# Side-chain swaps in an antibody Fv directed at an HxlR-family regulator

## The starting design

The starting design is an antibody Fv modelled against a helix and the adjoining strands of an HxlR-family transcriptional regulator from Chitinophaga. All structures and binding effects here are computed, not measured experimentally.

Target: MASIKKNSTNNINRETIKSRCPEAYAMDLIGTRWKLSVFYNLKNGPMRFTVLRDRIGNVTDRMLTLHLREMEQDGLVIRTVYPEVPARVEYQLTESAMELQPVWELLRAWGSRHRNRQEGVEVAP

Starting design: VH: QVQLVQSGAEVKKPGSSVKVSCKASGGNFDDSMIHWVRQAPGQGLEWIGRILIASGKTNYNQKFKGRATITADKSTSTAYMELSSLRSEDTAVYYCAREEIYEEYDETYWGQGTLVTVSS VL: QIQLTQSPSSLSASVGDRVTITCSASSSINRLYWYQQKPGKAPKAWIYYASNLASGVPSRFSGSGSGTDYTLTISSLQPEDFATYYCQQGQGTYVTFGGGTKVEIK

A model of the two together, with the target as the first chain:
């Protein structure tokens, strides 16, 4: 294991970047396309795991489960278990996560424009 | 059968550190979350933190942030909890507990506990 | 961070008594668990999702509640039920336990 001096310097730099660079903090929380897919599908209301999985498509149960657990730990998703038989589990975005909606729309718009430029093809939104 | 076996009891001086291990067998270690919980003599359960094994992502009770470090070694199916700057009030039995990540699993498995005694 | 308050902190009861233990959350939660712990032993999972009995738990145990108020009930107390019971929640970033309820023989 690296010495405390090496680890302390590296840790300080990482923590300093996070405290001074809010966008780096945000990317640490939502910086995978699977988490963006979860945002897109949950923005209109709560959804069951199986419905969410089917809407995202091409995601394994394991991958979706892991991303949802991380998002719950980060305060972006609420998991609600209704005590029915069988139990009904729903996911929804937190109020804090919903604040990202305008950011997501801008990211989508830029992504569409940049892809069109790179591919030389006009693509409708 | 899922089992969690913890390292043995330890006696420590104030100001030192302790590292407790928790070896898992059975099930898929990578598909679990490992929690650390302590219980001081005659008192209730107190959550220290957790690690999601697949990603290594951790969360800590703010009471222990800066003193507790939770790690895991996937190759040995072992989780670790290190507590630094020990005080007498850190005397407790330390438990690891394993939670499966899938919605259909409804059991949490506990290690046998590790007594850590902090005395001068 | 969500706080859980258990009541009572201890109680004495006779075999055959109906026992009710409460767990109140400082804000609404959507998943609550109960654990049984006997002296010198690790806690055991007892009730999941407020009302589902863990494997091997006798049917005299039941759980109920939603939102902020939850109960564990033992319909007819047996000698093996003398233990401490803890509630637990893990919604969001943090896990919290209630303070425990010790059930003792009268």
């Amino acid at each position: 294991m690296a010495s405390i001096k090496k680890n302390s310097t590296n840790n300080i730099n990482r923590e300093t970047i996070k405290s001074r660079c809010p966008e780096a903090y945000a990317m640490d929380l939502i910086g995978t396309r699977w988490k963006l897919s979860v945002f897109y599908n949950l923005k209109n209301g709560p959804m069951r795991f199986t419905v969410l999985r089917d809407r995202i498509g091409n995601v394994t149960d394991r991958m979706l489960t892991l991303h949802l657990r991380e998002m719950e730990q980060d305060g972006l998703v609420i998991r609600t278990v209704y005590p029915e038989v069988p139990a009904r589990v729903e996911y929804q975005l937190t109020e804090s996560a919903m604040e990202l909606q305008p950011v997501w729309e801008l990211l989508r718009a830029w992504g569409s424009r940049h892809r069109n430029r790179q591919e030389g093809v006009e693509v409708a939104p | 059968q899922v089992q969690l076996v913890q390292s043995g009891a330890e006696v420590k001086k104030p100001g030192s550190s302790v590292k407790v291990s928790c070896k898992a067998s059975g099930g898929n270690f990578d598909d679990s979350m490992i929690h650390w919980v302590r219980q001081a003599p005659g008192q209730g359960l107190e959550w220290i933190g957790r690690i999601l094994i697949a990603s290594g992502k951790t969360n800590y009770n703010q009471k222990f942030k800066g003193r507790a470090t939770i790690t895991a070694d996937k190759s040995t199916s072992t989780a670790y909890m290190e507590l630094s700057s020990l005080r007498s009030e850190d005397t407790a039995v330390y438990y690891c507990a394993r939670e499966e990540i899938y919605e259909e699993y409804d059991e949490t498995y506990w290690g046998q506990g590790t007594l850590v005694t902090v005395s001068s | 961070q969500i706080q859980l308050t258990q009541s009572p902190s201890s109680l004495s009861a006779s075999v055959g008594d109906r026992v009710t233990i409460t767990c109140s959350a400082s804000s609404s939660i959507n998943r609550l668990y109960w654990y049984q712990q006997k002296p010198g032993k690790a806690p055991k999972a007892w009730i999941y999702y407020a009302s589902n009995l863990a494997s091997g738990v006798p049917s005299r145990f039941s759980g109920s509640g939603s939102g902020t108020d939850y109960t564990l009930t033992i319909s007819s107390l047996q000698p093996e039920d003398f233990a401490t019971y803890y509630c637990q929640q893990g919604q969001g970033t943090y896990v919290t336990f209630g303070g425990g309820t010790k059930v003792e023989i009268k």

Binder residues carry H: or L: for the heavy or light chain and are numbered sequentially along each; target residues have no prefix.

The heavy chain covers the helix. H:D31, H:E99 and H:K57 form salt bridges with R62, R69 and D74 respectively, while H:L52, H:A54 and H:I101 gather around L66. H:E103 and the light chain's first two CDR loops reach the strand carrying R79 to V81. Each mutant is made from the best design so far, the incumbent, and compared with it.

## H:D30N and H:S55F

Predicted affinity with H:D30N and H:S55F shows no real departure from the incumbent, which stays. In CDR-H1, position 30 only grazes R62 either way. In CDR-H2, H:F55 trades the serine's hydrogen bond to E70 for packing against M63, L66, H67 and E70. H:I101 meanwhile loses its hold on the helix, which may offset the added surface.

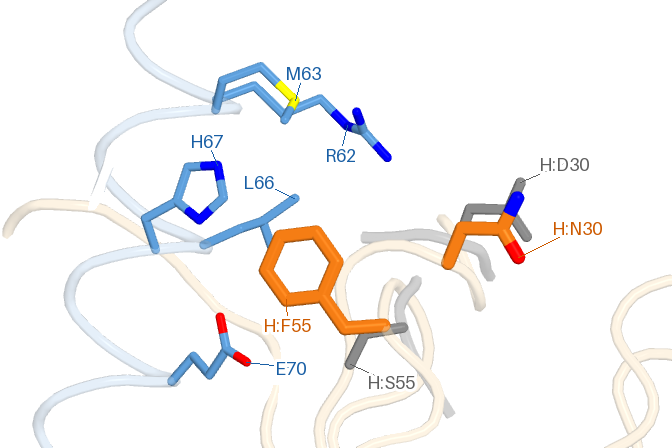
H:S55F and H:D30N beside R62, M63, L66, H67 and E70, with old side chains gray, new ones orange and target residues blue. Each close-up shows one of several predicted models, with close polar atoms joined by dashes; the description keeps to bonds found in a majority of the models.

## H:D30L and H:L52P

What H:D30L and H:L52P do to predicted binding is reduce it sharply, leaving no reliable model of the complex. H:D30 is peripheral, whereas H:L52 rests on L66. Proline could remove that hydrophobic contact and distort CDR-H2, although the two swaps cannot be separated.

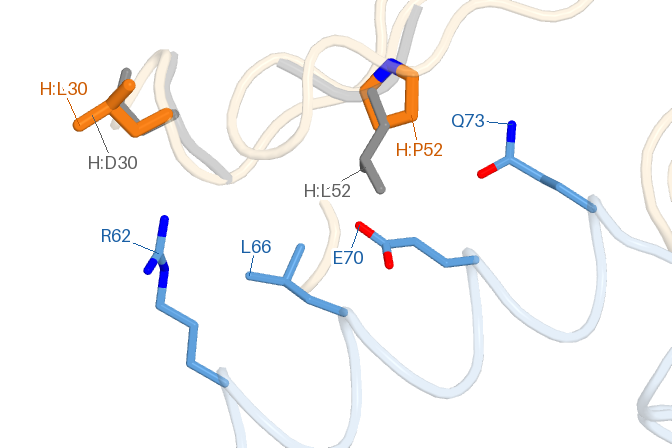
H:L52P and H:D30L laid onto the incumbent's pose, near R62, L66, E70 and Q73.

## H:R50E, H:E103D and L:G92N

Together, H:R50E, H:E103D and L:G92N are strongly unfavorable for predicted binding, and the mutant cannot be placed with confidence. In the incumbent, H:R50 lies against Q73, H:E103 pairs with R79 and hydrogen-bonds to Y91, and L:G92 brushes E72 and Q73. Charge reversal, a shorter acid or the loss of a flexible glycine could each contribute.

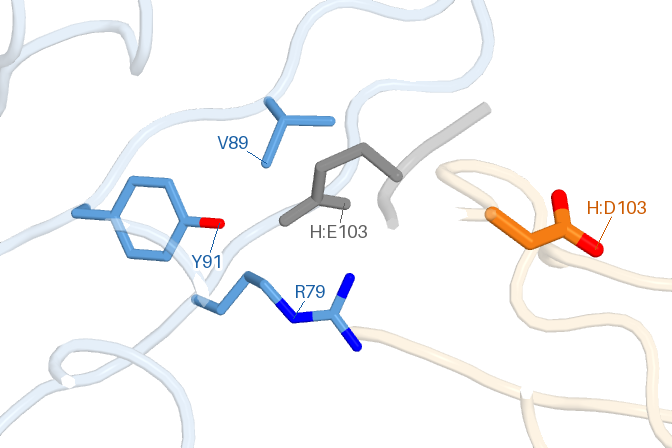
H:E103D laid onto the incumbent's pose, near R79, V89 and Y91.

## H:M33F and H:E103Q

Computed affinity with H:M33F and H:E103Q improves on the incumbent, and both swaps are carried forward. In CDR-H1, methionine against Q73 gives way to phenylalanine against R69, plausibly because a flat ring suits an arginine side chain. In CDR-H3, glutamine gives up the salt bridge to R79 but keeps the V89 contact and the hydrogen bond to Y91. Neither swap can be credited alone.

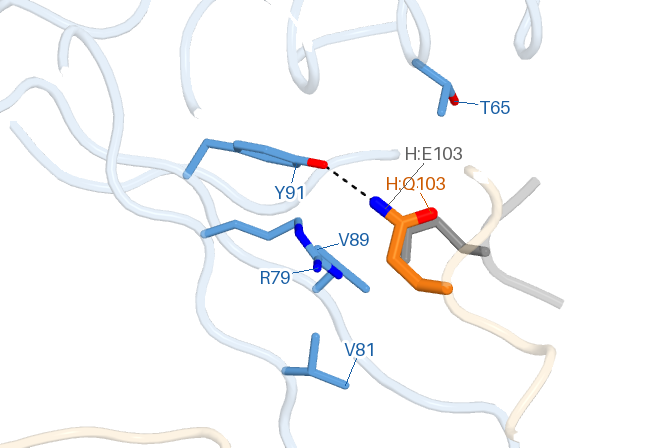
H:E103Q with T65, R79, V81, V89 and Y91.

## H:R50E, L:N52W and L:T93S

The mutant bearing H:R50E, L:N52W and L:T93S greatly reduces predicted binding and yields no dependable pose. Beforehand, H:R50 and L:N52 only skim Q73 and P83, and L:T93 hydrogen-bonds to the Q73 backbone. The recurrence of H:R50E suggests that an acid is poorly tolerated near E70, E72 and D74, though other swaps accompany it both times.

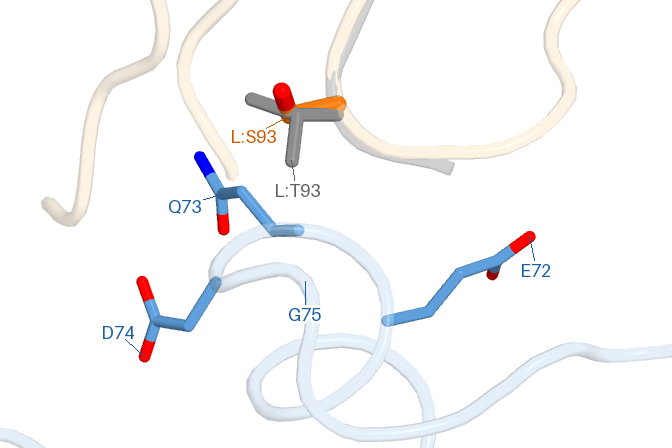
L:T93S laid onto the incumbent's pose, near E72, Q73, D74 and G75.

## H:R50H and L:N30E

H:R50H with L:N30E is unfavorable for modelled binding. Histidine gains a hydrogen bond to Q73, but glutamate in CDR-L1 loses the asparagine's hydrogen bond and close fit with T80. Neighboring L:R31 also loses its packing and hydrogen bond with R79, so a looser hold on the strand may outweigh the new bond.

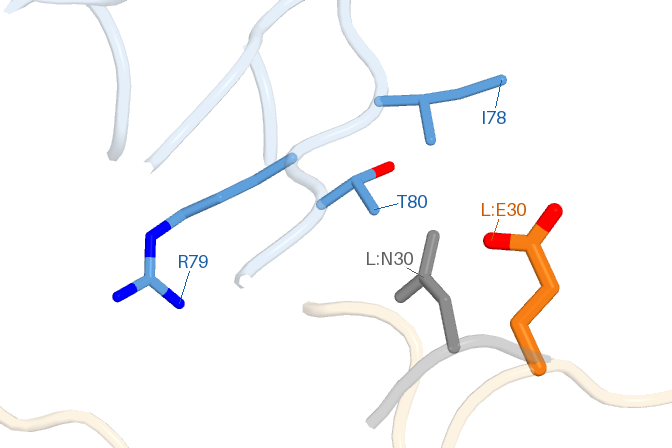
L:N30E beside I78, R79 and T80.

## H:F33P, H:Y102F and L:Y49L

Expected affinity with H:F33P, H:Y102F and L:Y49L declines steeply, and no trustworthy pose emerges. The original aromatic residues contact R69, T65 and V81 respectively. Two of the rings disappear and proline constrains CDR-H1, which probably matters more than the hydroxyl lost from H:Y102.

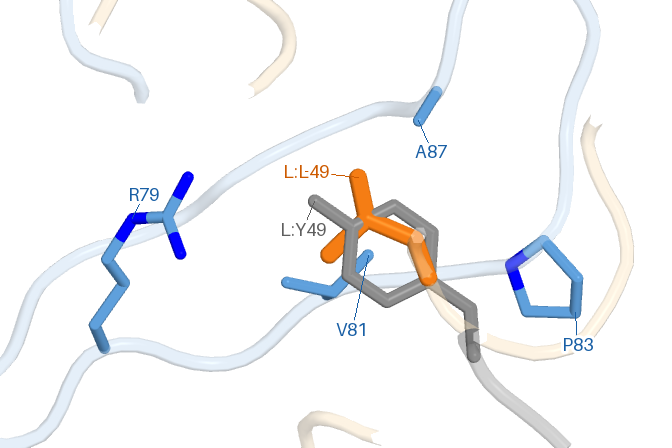
L:Y49L with R79, V81, P83 and A87.

## H:F33Y and H:Q103E

What H:F33Y and H:Q103E do to predicted binding is reduce it. Tyrosine stays against R69 and adds hydrogen bonds to its backbone and to Q73. The restored glutamate, however, does not recover its original salt bridge: it leaves V89 and Y91 for F49 and the like-charged D61. H:I101 also loses T65, L66 and its hydrogen bond to R69. These rearrangements appear to cost more than the added bonds return.

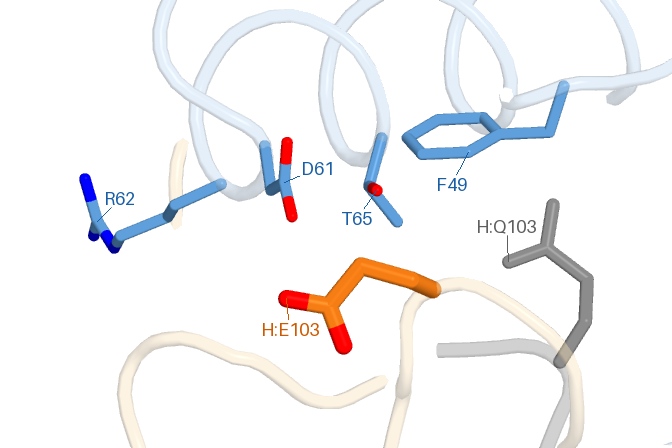
H:Q103E near F49, D61, R62 and T65, with the incumbent laid onto the mutant's pose.

## L:R31V and L:Q91G

L:R31V with L:Q91G is favorable for predicted binding, and the mutant becomes the incumbent. The arginine pairs with E72 but also brings positive charge close to R79; valine gives up both interactions and nestles against R79 and V81. In CDR-L3, glycine replaces a glutamine with no stable contact and forms a main-chain hydrogen bond with the R79 backbone. Relieved repulsion and a closer backbone approach are both plausible causes.

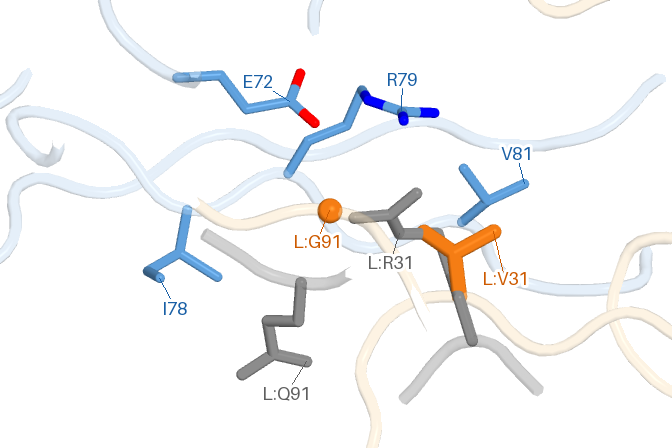
L:R31V and L:Q91G beside E72, I78, R79 and V81.

## H:E99D and H:I101D

Computed affinity with H:E99D and H:I101D falls far below the incumbent's, with no credible placement of the Fv. In the incumbent's CDR-H3, H:E99 bridges to R69 and R79, while H:I101 covers T65 and L66 and bonds to R69 through its backbone. The shorter acid may not reach the arginines, and a charge against L66 would be costly to bury.

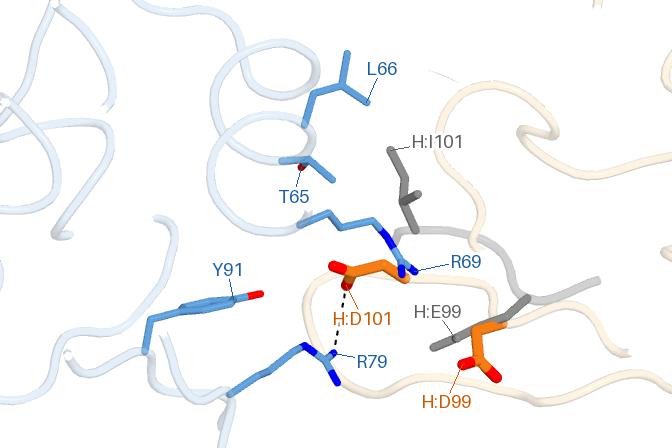
H:I101D and H:E99D with T65, L66, R69, R79 and Y91.

## H:Y102Q, H:Q103E and L:G91S

The effect of H:Y102Q, H:Q103E and L:G91S is a large reduction in predicted binding, and the pose shifts. Glutamine keeps only a trace of the tyrosine's contact with R62 and T65, and H:E103 again sits by F49 and D61. L:S91 lacks the glycine's backbone bond to R79. Both chains thus lose contacts, and the damage cannot be apportioned.

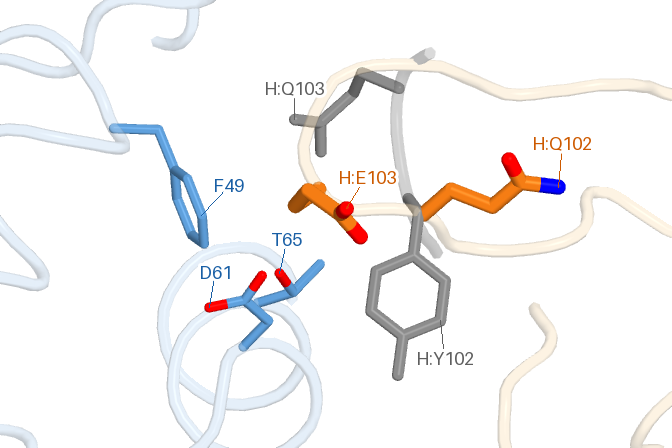
H:Q103E and H:Y102Q near F49, D61 and T65, with the incumbent laid onto the mutant's pose.

## H:N28T and H:Y102S

H:N28T with H:Y102S is unfavorable for modelled binding. Position 28 in CDR-H1 has no lasting contact in either form. Serine loses the tyrosine's packing against R62 and T65, while H:I101 loses its bond to R69 and H:Q103 leaves R79 and V89. The ring may therefore help hold CDR-H3 in position.

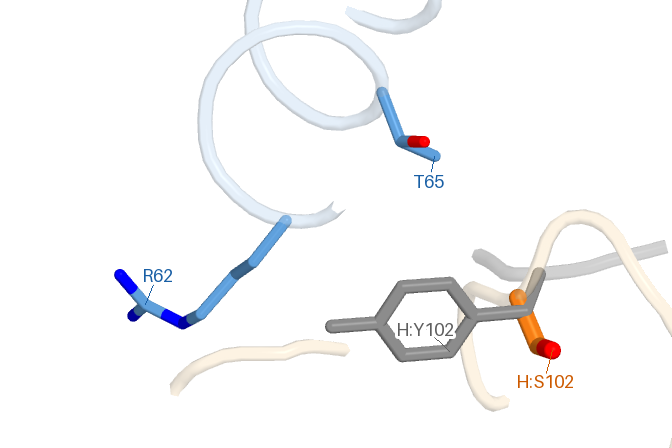
H:Y102S beside R62 and T65.

## L:N30T, L:G90A and L:T93P

Predicted affinity with L:N30T, L:G90A and L:T93P improves on the incumbent, and all three are kept. L:T30 retains the packing with I78 and T80 and the main-chain bond with V81, but hydrogen-bonds to the R79 backbone instead of T80. L:A90 just reaches R79, where glycine has no regular contact, and L:P93 rests against G75 in place of a hydrogen bond. L:G91 gains a bond to E72 and H:Q103 meets V81. Stiffer, better-seated light-chain loops are one possible explanation.

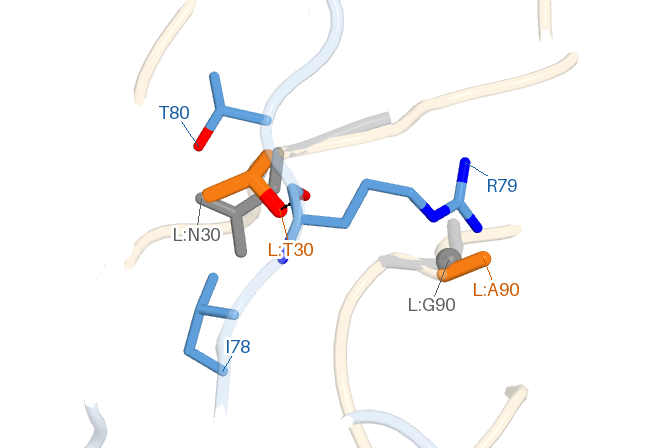
L:N30T and L:G90A beside I78, R79 and T80.

## H:L52E and H:K57H

What H:L52E and H:K57H do to expected binding is reduce it severely, leaving the pose unresolved. Glutamate replaces the leucine that meets L66, close to acidic E70. Histidine, shorter and mostly neutral, is unlikely to reproduce the lysine's reach along E70 and Q73 or its salt bridge with D74.

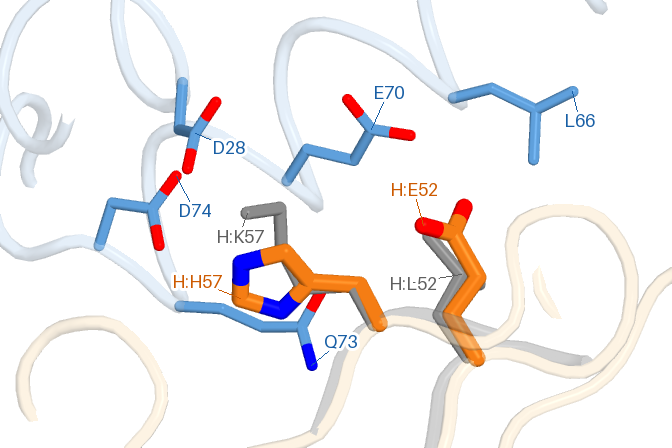
H:K57H and H:L52E laid onto the incumbent's pose, near D28, L66, E70, Q73 and D74.

## H:T58Q and H:N59Q

H:T58Q with H:N59Q is essentially neutral for predicted binding, so the incumbent stands. In CDR-H2, position 58 remains marginal to Q73, while position 59 stays against it and moves its hydrogen bond to the backbone. H:R50 gains a bond to Q73 but loses its salt bridge with E72, and H:F33 and H:L52 lose some packing. The contacts do not clearly explain the even outcome.

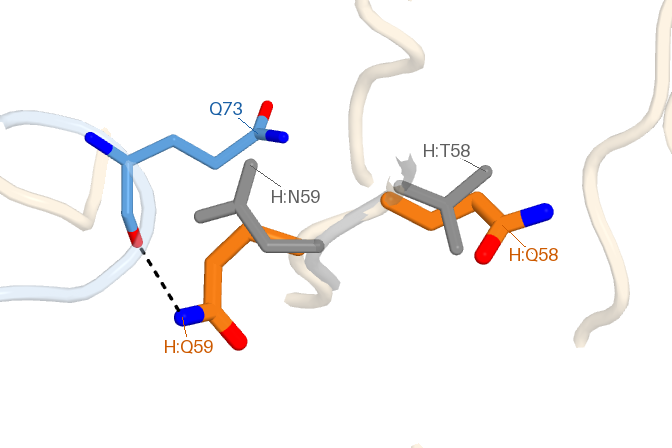
H:N59Q and H:T58Q beside Q73.

## The resulting design and the target's preferences

The best design carries H:M33F, H:E103Q, L:N30T, L:R31V, L:G90A, L:Q91G and L:T93P, and is predicted to bind far better than the start, with a confidently modelled interface.

Final design: VH: QVQLVQSGAEVKKPGSSVKVSCKASGGNFDDSFIHWVRQAPGQGLEWIGRILIASGKTNYNQKFKGRATITADKSTSTAYMELSSLRSEDTAVYYCAREEIYQEYDETYWGQGTLVTVSS VL: QIQLTQSPSSLSASVGDRVTITCSASSSITVLYWYQQKPGKAPKAWIYYASNLASGVPSRFSGSGSGTDYTLTISSLQPEDFATYYCQQAGGPYVTFGGGTKVEIK

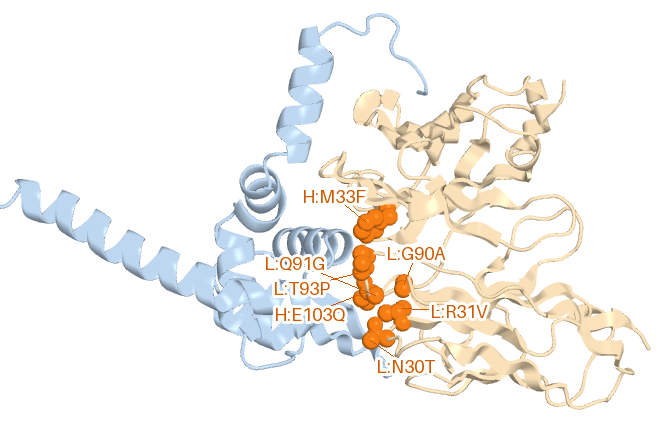
The final complex, with the target pale blue, the binder pale orange and side chains that differ from the start as orange spheres.

Along the helix, the predictions favor hydrophobic H:L52 and H:I101 around L66, and aromatic rings at H:F33, against R69 and Q73, and H:Y102, against R62 and T65. Complementary charges surround this core: H:D31 and H:E99 face R62 and R69, while H:R50 and H:K57 face E72 and D74.

Along the strands, they favor neutral side chains and backbone hydrogen bonding. Compact L:T30 and L:V31, together with L:G91, fit the stretch from I78 to V81, flanked by L:P93 on G75, L:Y49 on V81, P83 and A87, and H:Q103 on R79, V81 and V89.

The predictions argue against acids at heavy-chain positions 50, 52, 101 and 103, proline at 33 or 52, and removal of the ring at 102. Because every mutant combines swaps, each of these preferences remains an inference.